Designing a minibinder for a PUA domain-containing protein

Target, a PUA domain-containing protein from Thermoplasmata (possibly a single domain of it): MFKKLKEDDLICRFVIDGNDNKIGESIALDGDILIVKSKNKFLGIPLKHVEDVGKALKVKGLINYDKAEEMGKEWYRRNGGLQVGDSG

Starting binder, 93 residues: QSLKEKIKELLSKKDKVFLVGVLEDGKLRIYPEGDLYKSEGQALFLATVTKGKIKVKKFEKDEKISEKEYEEYKKKFLNEVREIIDEFKKAKQ

Predicted complex (target, then binder):
Amino acid sequence: MFKKLKEDDLICRFVIDGNDNKIGESIALDGDILIVKSKNKFLGIPLKHVEDVGKALKVKGLINYDKAEEMGKEWYRRNGGLQVGDSG
Amino acid sequence: QSLKEKIKELLSKKDKVFLVGVLEDGKLRIYPEGDLYKSEGQALFLATVTKGKIKVKKFEKDEKISEKEYEEYKKKFLNEVREIIDEFKKAKQ
């Protein structure tokens, strides 16, 4: 069952922490890093810490938000947000 | 300046454009890939526009949003995305 998990199964999901508090919504997968929109921030969370609990993706263990934000910013830089000036 | 104008500009510059429908203050807003960081709302829909074709994926439904409200938001999202694409195609001719 989990061997069929692919990007379509991992994006557009609710993402919760170990206490079932909502972190945000998954919007992309960058290699082994899940990208989560948390309000106006992007968090990168390694898939090895992510478990599909049916109604949501749950992040196991402690979340290092500083590192998660760093990885999210890196993804965003590569994929669109840092290229705003180009479109003009 | 408007989000619609930014989306049309992206359509002219890129073959593949991501649009996210976000619920903010009871209203659906559409953010292009470069402006999603400006949104603090909940993402409901992801549209991938490739050469004028739309692929839509919906986010997991929040239980606090009724099925009726959700379908209304979905219709608004699809209609607005299609309208933007149609306007872009007209201007491109």

The target site includes strand residues C12, R13, F14, E25, I27, K37 and F42, helical residues D8, W75, Y76 and N79, and loop residues such as I11 and N40. All structures and binding outcomes here are computed, and none has been checked by experiment. Each trial edits the best binder so far, called the parent.

Trial 1. Is the variant with Q42→N and K57→W a stronger binder than the parent? Prediction: No, much weaker. Binder K57 lies against target I11 and C12 and hydrogen bonds to the backbone of target D8, while binder Q42 only grazes the surface. The variant cannot be placed reliably, so its contacts are unknown, though losing the lysine is a plausible cause.

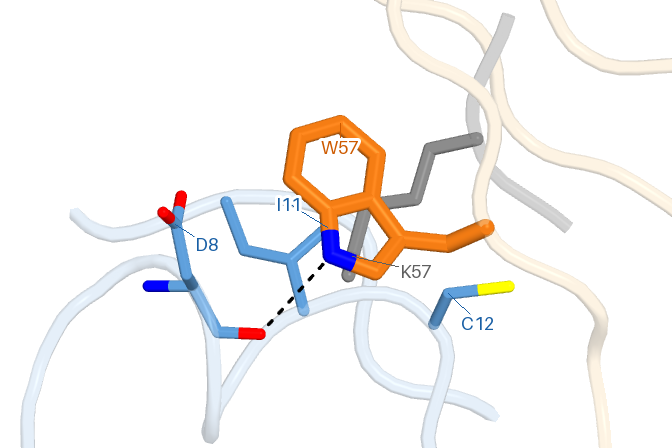
K57→W near target D8, I11 and C12, with the old side chain gray, the new one orange and target residues blue. In every panel, a dashed line is a polar contact in that particular model; a bond that most other predictions lack is treated as absent in the text.

Trial 2. What do S39→K and D62→F do to affinity for the target? Prediction: They lower it sharply. In the parent, binder S39 hydrogen bonds through its backbone to target K37, and binder D62 rests on target F14. No dependable binding arrangement emerges for the variant. A lysine near target K37 could be repelled, but neither edit is tested alone.

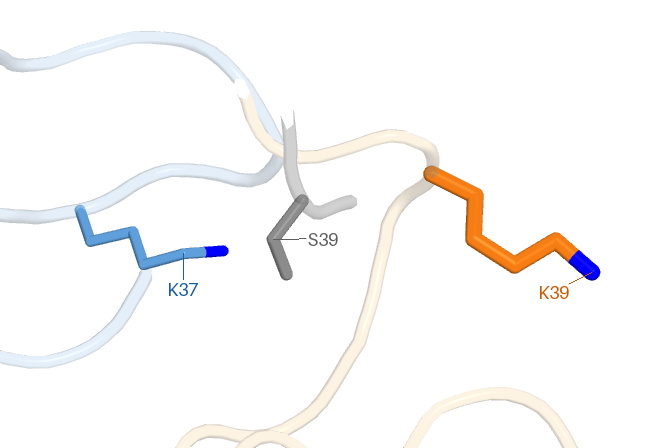
S39→K beside target K37, with the variant laid onto the parent's pose.

Trial 3. Should I expect K57→V and D62→M to leave binding intact, or change it? Prediction: Change it, much for the worse. Valine cannot supply the lysine's hydrogen bond to target D8, and methionine removes a charge beside target F14. With the variant's position uncertain, either explanation remains a guess.

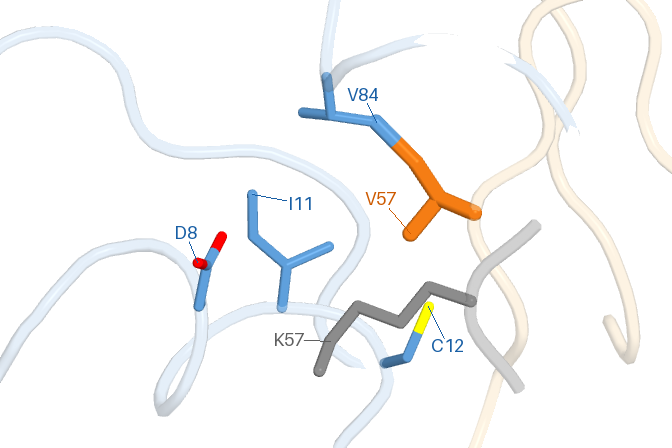
K57→V with target D8, I11, C12 and V84.

Trial 4. Does the variant with A43→M and K61→L retain, exceed or fall short of the parent's binding? Prediction: It far exceeds it, and becomes the parent. Alanine hardly reaches target E25, whereas methionine extends from the binder's third strand across target E25, I27 and K37. Binder position 61 only brushes target F14, before and after. The binder shifts, gaining backbone hydrogen bonds to target N40 and E25 and a salt bridge from its D62 to target K22, while its G41 loses a bond to target K37. Better filling by methionine is the likelier cause, though the edits are not separated.

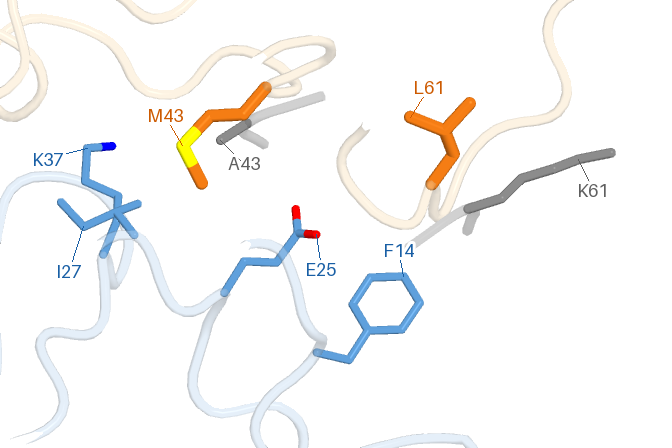
A43→M and K61→L with target F14, E25, I27 and K37.

Trial 5. If E60→S were the only difference from the parent, would binding remain the same? Prediction: No, it would decrease greatly. This loop glutamate forms a salt bridge with target R13 and a hydrogen bond to the backbone of target F14. Serine keeps the backbone pairing with target C12 but loses both, and binder D62 lets go of target F14 and K22. The acidic group appears to anchor the loop.

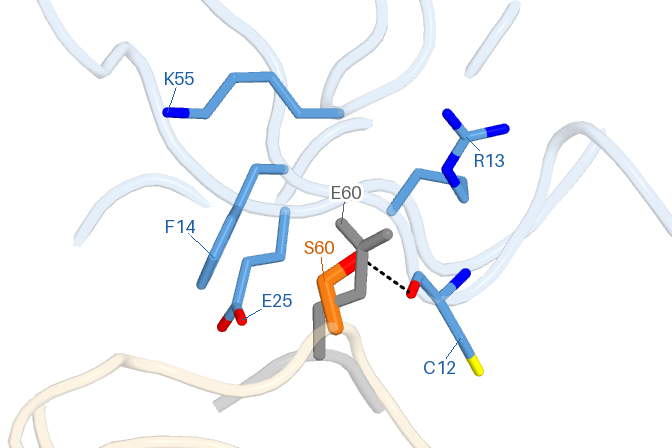
E60→S among target C12, R13, F14 and E25.

Trial 6. Is the variant with Y37→P and E60→V a stronger binder than the parent? Prediction: No, far weaker. Proline removes the ring that lies on target F42 and Y76, and may distort the binder's second helix. Valine still touches target R13 but cannot pair with its charge. The binder shifts, and its L36 leaves target I27 and K37. Both edits could contribute.

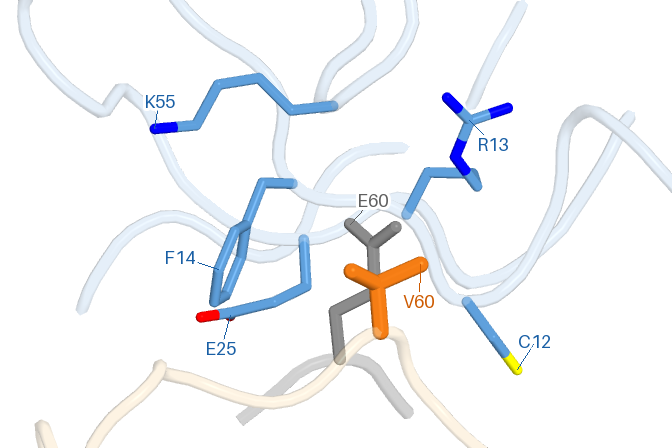
E60→V among target C12, R13, F14 and E25.

Trial 7. What does G34→I do to affinity for the target? Prediction: It raises it, and the edit is carried forward. Glycine, in the second helix, makes little contact, while isoleucine settles against target Y76, N79 and G80. Binder E33 also reaches target I27, and binder Y37 gains a hydrogen bond to target Y76. Filling this space with a nonpolar side chain seems to outweigh a lost backbone bond to target E25.

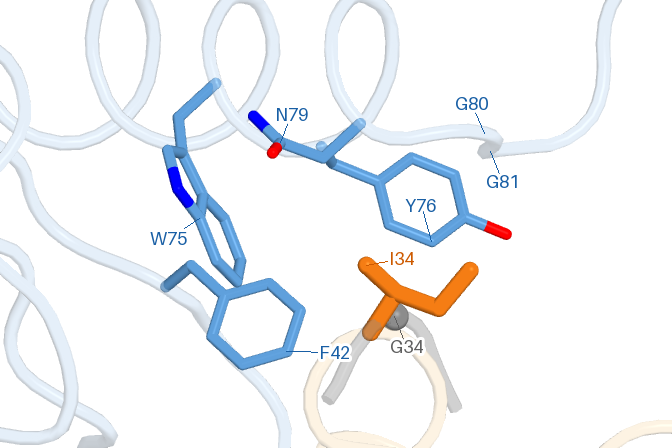
G34→I with target W75, Y76, N79 and G80.

Trial 8. Should I expect K57→R and E60→S to leave binding intact, or change it? Prediction: Change it, for the worse. Arginine keeps the salt bridge that the lysine now makes with target D8 and adds a bond to the backbone of target I11, but leaves target C12. Serine again gives up the salt bridge to target R13. Trial 5 makes serine the likelier cause, and arginine's own effect is unknown.

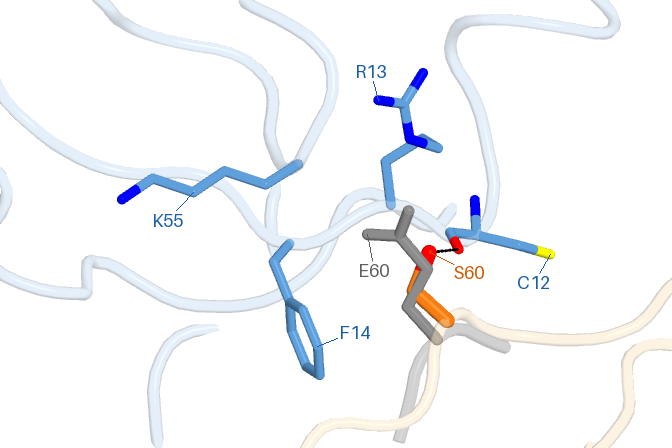
E60→S beside target C12, R13 and F14.

Trial 9. Does the variant with L36→V and E60→D retain, exceed or fall short of the parent's binding? Prediction: It exceeds it, and both edits are kept. Valine, in the second helix, stays on target K37 and F42 but no longer reaches target I27. Aspartate preserves the glutamate's interactions with target C12, R13 and F14, and binder Y37 gains contact with target K41. Shorter side chains may allow a closer fit, but the contacts do not show which edit helps.

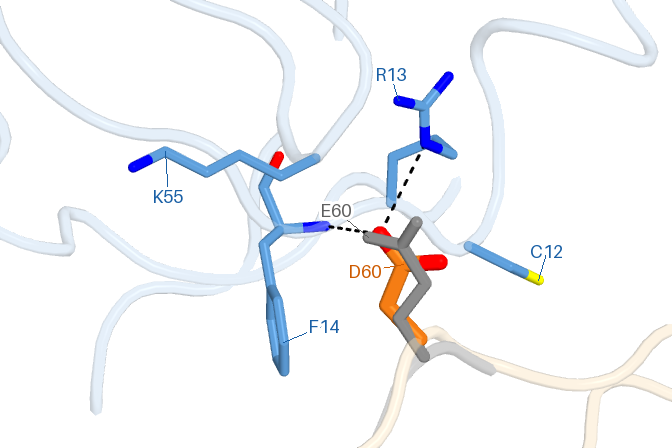
E60→D beside target C12, R13 and F14.

Trial 10. If F59→A were the only difference from the parent, would binding remain the same? Prediction: No, it would decrease. This loop phenylalanine spans target C12, E25 and I27, of which alanine reaches only C12. Binder K57 also loses its salt bridge to target D8. New contacts from binder Q42 and M43 apparently cannot replace the ring's broad coverage.

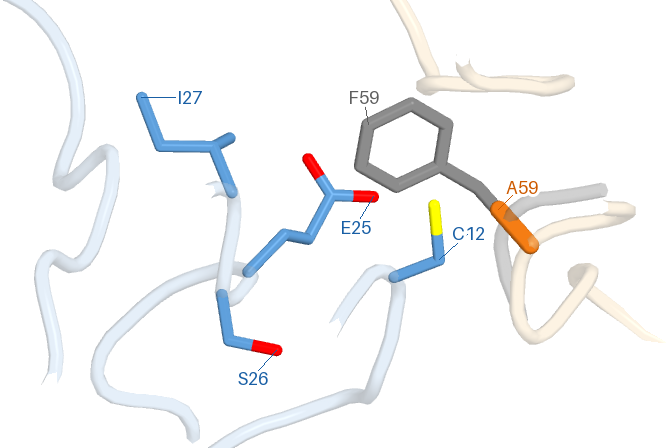
F59→A with target C12, E25, S26 and I27.

Trial 11. Is the variant with I34→F and K57→N a stronger binder than the parent? Prediction: No, much weaker. Phenylalanine touches target W75, Y76, N79 and G80, just as isoleucine does. Asparagine, on the fourth strand, keeps target I11 but loses target D8 and C12, although binder K55 takes up a salt bridge to that aspartate. The contacts point toward the lost lysine, without excluding a poor fit of the larger ring.

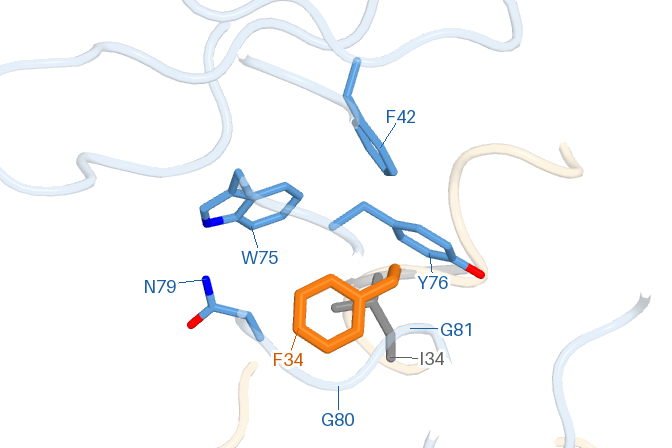
I34→F with target W75, Y76, N79 and G80.

Trial 12. What does V36→E do to affinity for the target? Prediction: It lowers it greatly. Valine sits against target K37 and F42. Glutamate leaves both, forms no salt bridge with that lysine, and merely skims target Y76. Binder E33 and I34 lose packing too. The spot seems to need a nonpolar group, probably because burying a charge is costly.

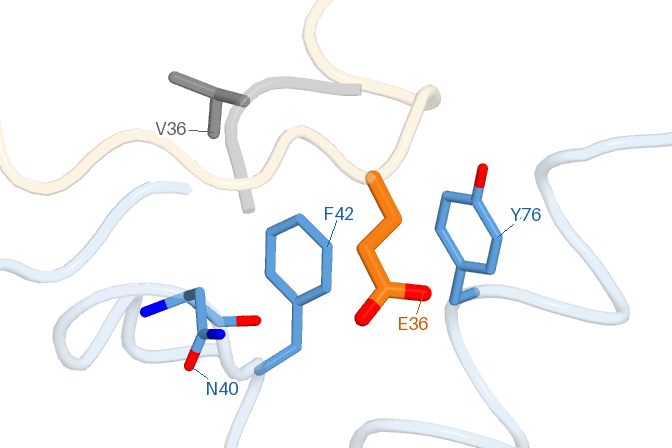
V36→E near target N40, F42 and Y76, with the parent laid onto the variant's pose.

Trial 13. Should I expect D60→K to leave binding intact, or change it? Prediction: Change it, for the worse. The salt bridge to target R13 gives way to neighbouring positive charges, and the hydrogen bonds to target C12 and F14 disappear. Binder K57 also loses its salt bridge to target D8. This supports a preference for an acid at binder position 60.

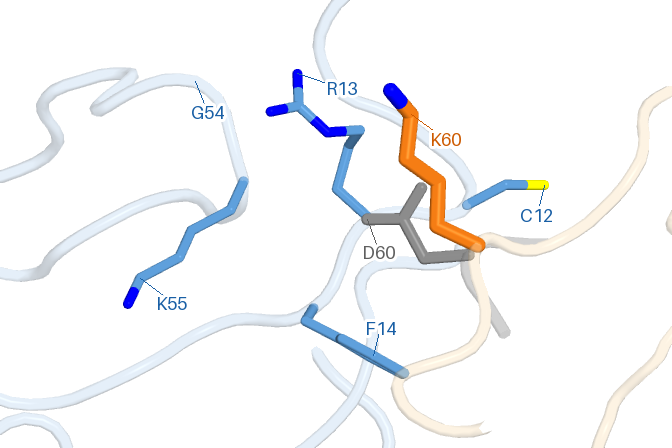
D60→K with target C12, R13, F14 and K55.

Trial 14. Does the variant with K14→Q and M43→R retain, exceed or fall short of the parent's binding? Prediction: It falls short. Glutamine drops the lysine's hydrogen bond to the backbone of target N79. Arginine gains a salt bridge with target E25, but leaves target I27 and brings its charge near target K22 and K37. Repulsion may cancel the benefit of the new pair, though either edit could be responsible.

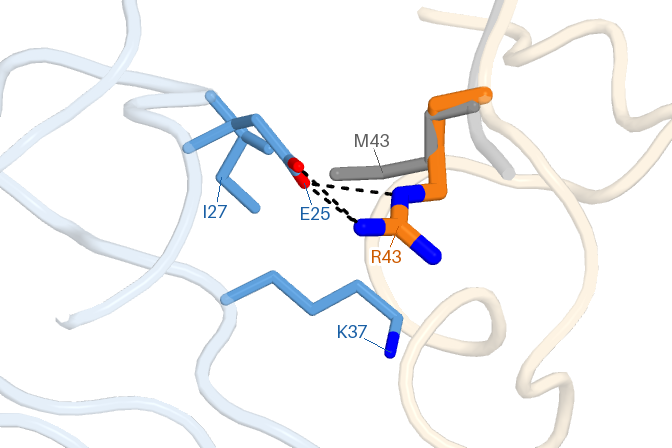
M43→R with target E25, I27 and K37.

Trial 15. If Y37→A and D60→M were the only differences from the parent, would binding remain the same? Prediction: No, it would decrease. Alanine still touches target N40 and F42 but cannot reach target K41 or Y76. Methionine lies along target R13 and F14 without the aspartate's salt bridge or hydrogen bonds. Both losses plausibly matter.

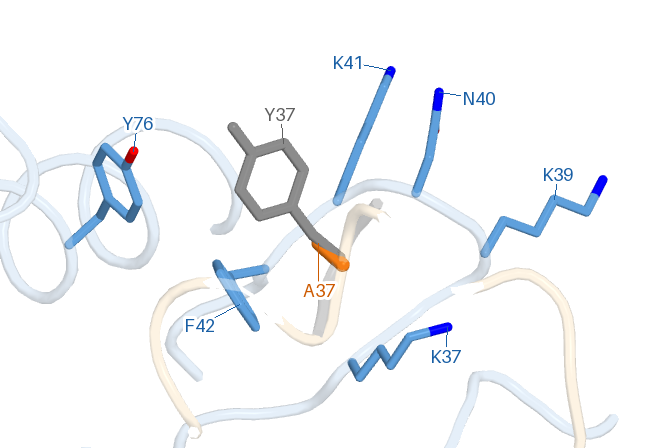
Y37→A among target N40, K41, F42 and Y76.

Trial 16. Is the L61→F variant a stronger binder than the parent? Prediction: No, about equivalent, so leucine stays. Either side chain at this loop position makes only glancing contact with target F14, which probably leaves the ring little to contribute. A new hydrogen bond from binder Q42 to target E25 brings no clear benefit.

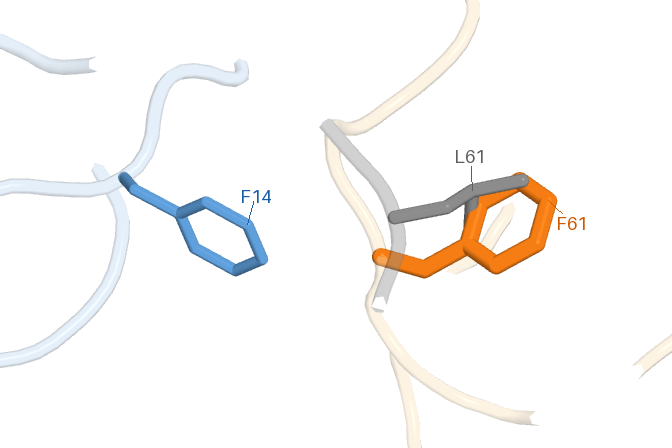
L61→F beside target F14.

Trial 17. What does Y37→E do to affinity for the target? Prediction: It lowers it sharply. Glutamate remains against target N40, K41 and F42, but loses the packing and hydrogen bond with target Y76, along with the backbone bond to target N40. The target's aromatic pair, F42 and Y76, seems better served by a ring than by a charge, despite the nearby lysines.

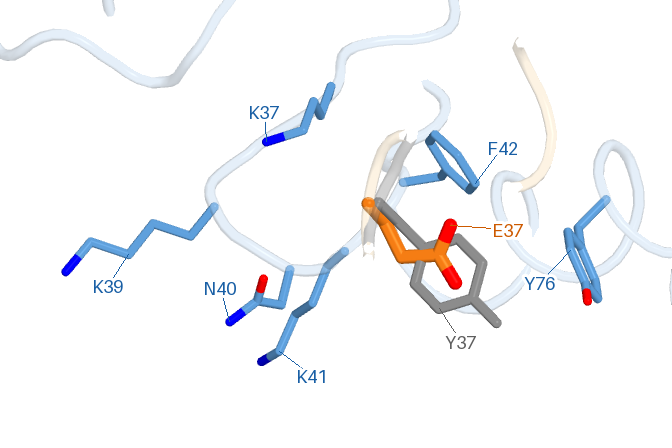
Y37→E among target N40, K41, F42 and Y76.

Trial 18. Should I expect E33→L and K38→T to leave binding intact, or change it? Prediction: Leave it essentially intact, and neither edit is kept. Both lie in the second helix. Leucine rests on target I27 and W75 as glutamate does, suggesting that this contact needs no charge. Binder position 38 scarcely meets target N40 with either residue.

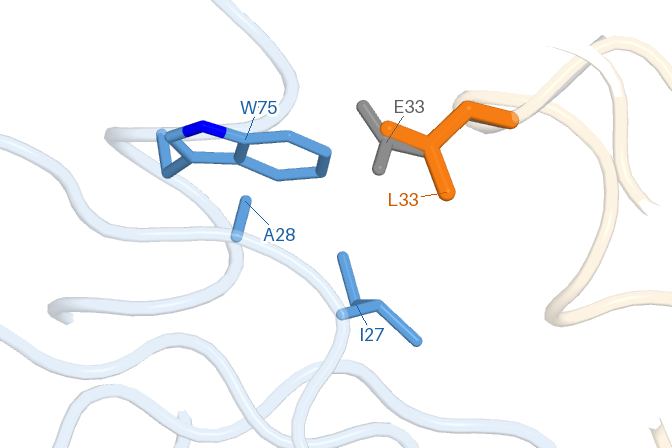
E33→L with target I27, A28 and W75.

Trial 19. Does the variant with S39→T and K57→E retain, exceed or fall short of the parent's binding? Prediction: It falls short. Threonine preserves the backbone hydrogen bond to target K37. Glutamate loses the salt bridge and hydrogen bond to target D8, and most of the contact with target I11 and C12. Reversing the charge beside an aspartate is the likelier cause, although it is not tested alone.

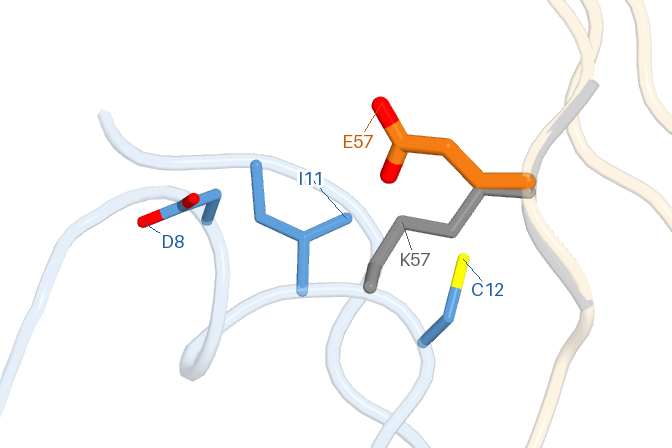
K57→E with target D8, I11 and C12.

The best design overall is the one from trial 9, carrying G34→I, L36→V, A43→M, E60→D and K61→L. It is predicted to bind far better than the start, and its interface is modelled with confidence.

Final binder: QSLKEKIKELLSKKDKVFLVGVLEDGKLRIYPEIDVYKSEGQMLFLATVTKGKIKVKKFDLDEKISEKEYEEYKKKFLNEVREIIDEFKKAKQ

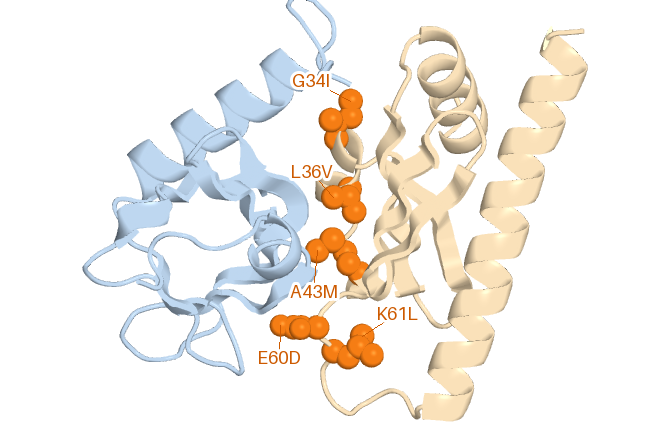
The final complex, with the target pale blue, the binder pale orange and side chains that differ from the start as orange spheres.

What does this target want from a binder? In the binder's second helix, the predictions favor isoleucine at 34 against target W75 and Y76, a compact nonpolar residue at 36 against target K37 and F42, and tyrosine at 37 spanning target F42 and Y76. Over target E25 and I27, they favor the coverage of binder F59 and, probably, M43.

They also favor matched charges: an acid at binder position 60 for target R13, and probably lysine at 57 for target D8, although that lysine is only ever replaced alongside another edit. Binder positions 33, 38 and 61 tolerate the substitutions tried. The predictions argue against an acid at 36 or 37, removing the ring at 37 or 59, and a neutral or positive residue at 60. More tentatively, they discourage adding positive charge near target K37.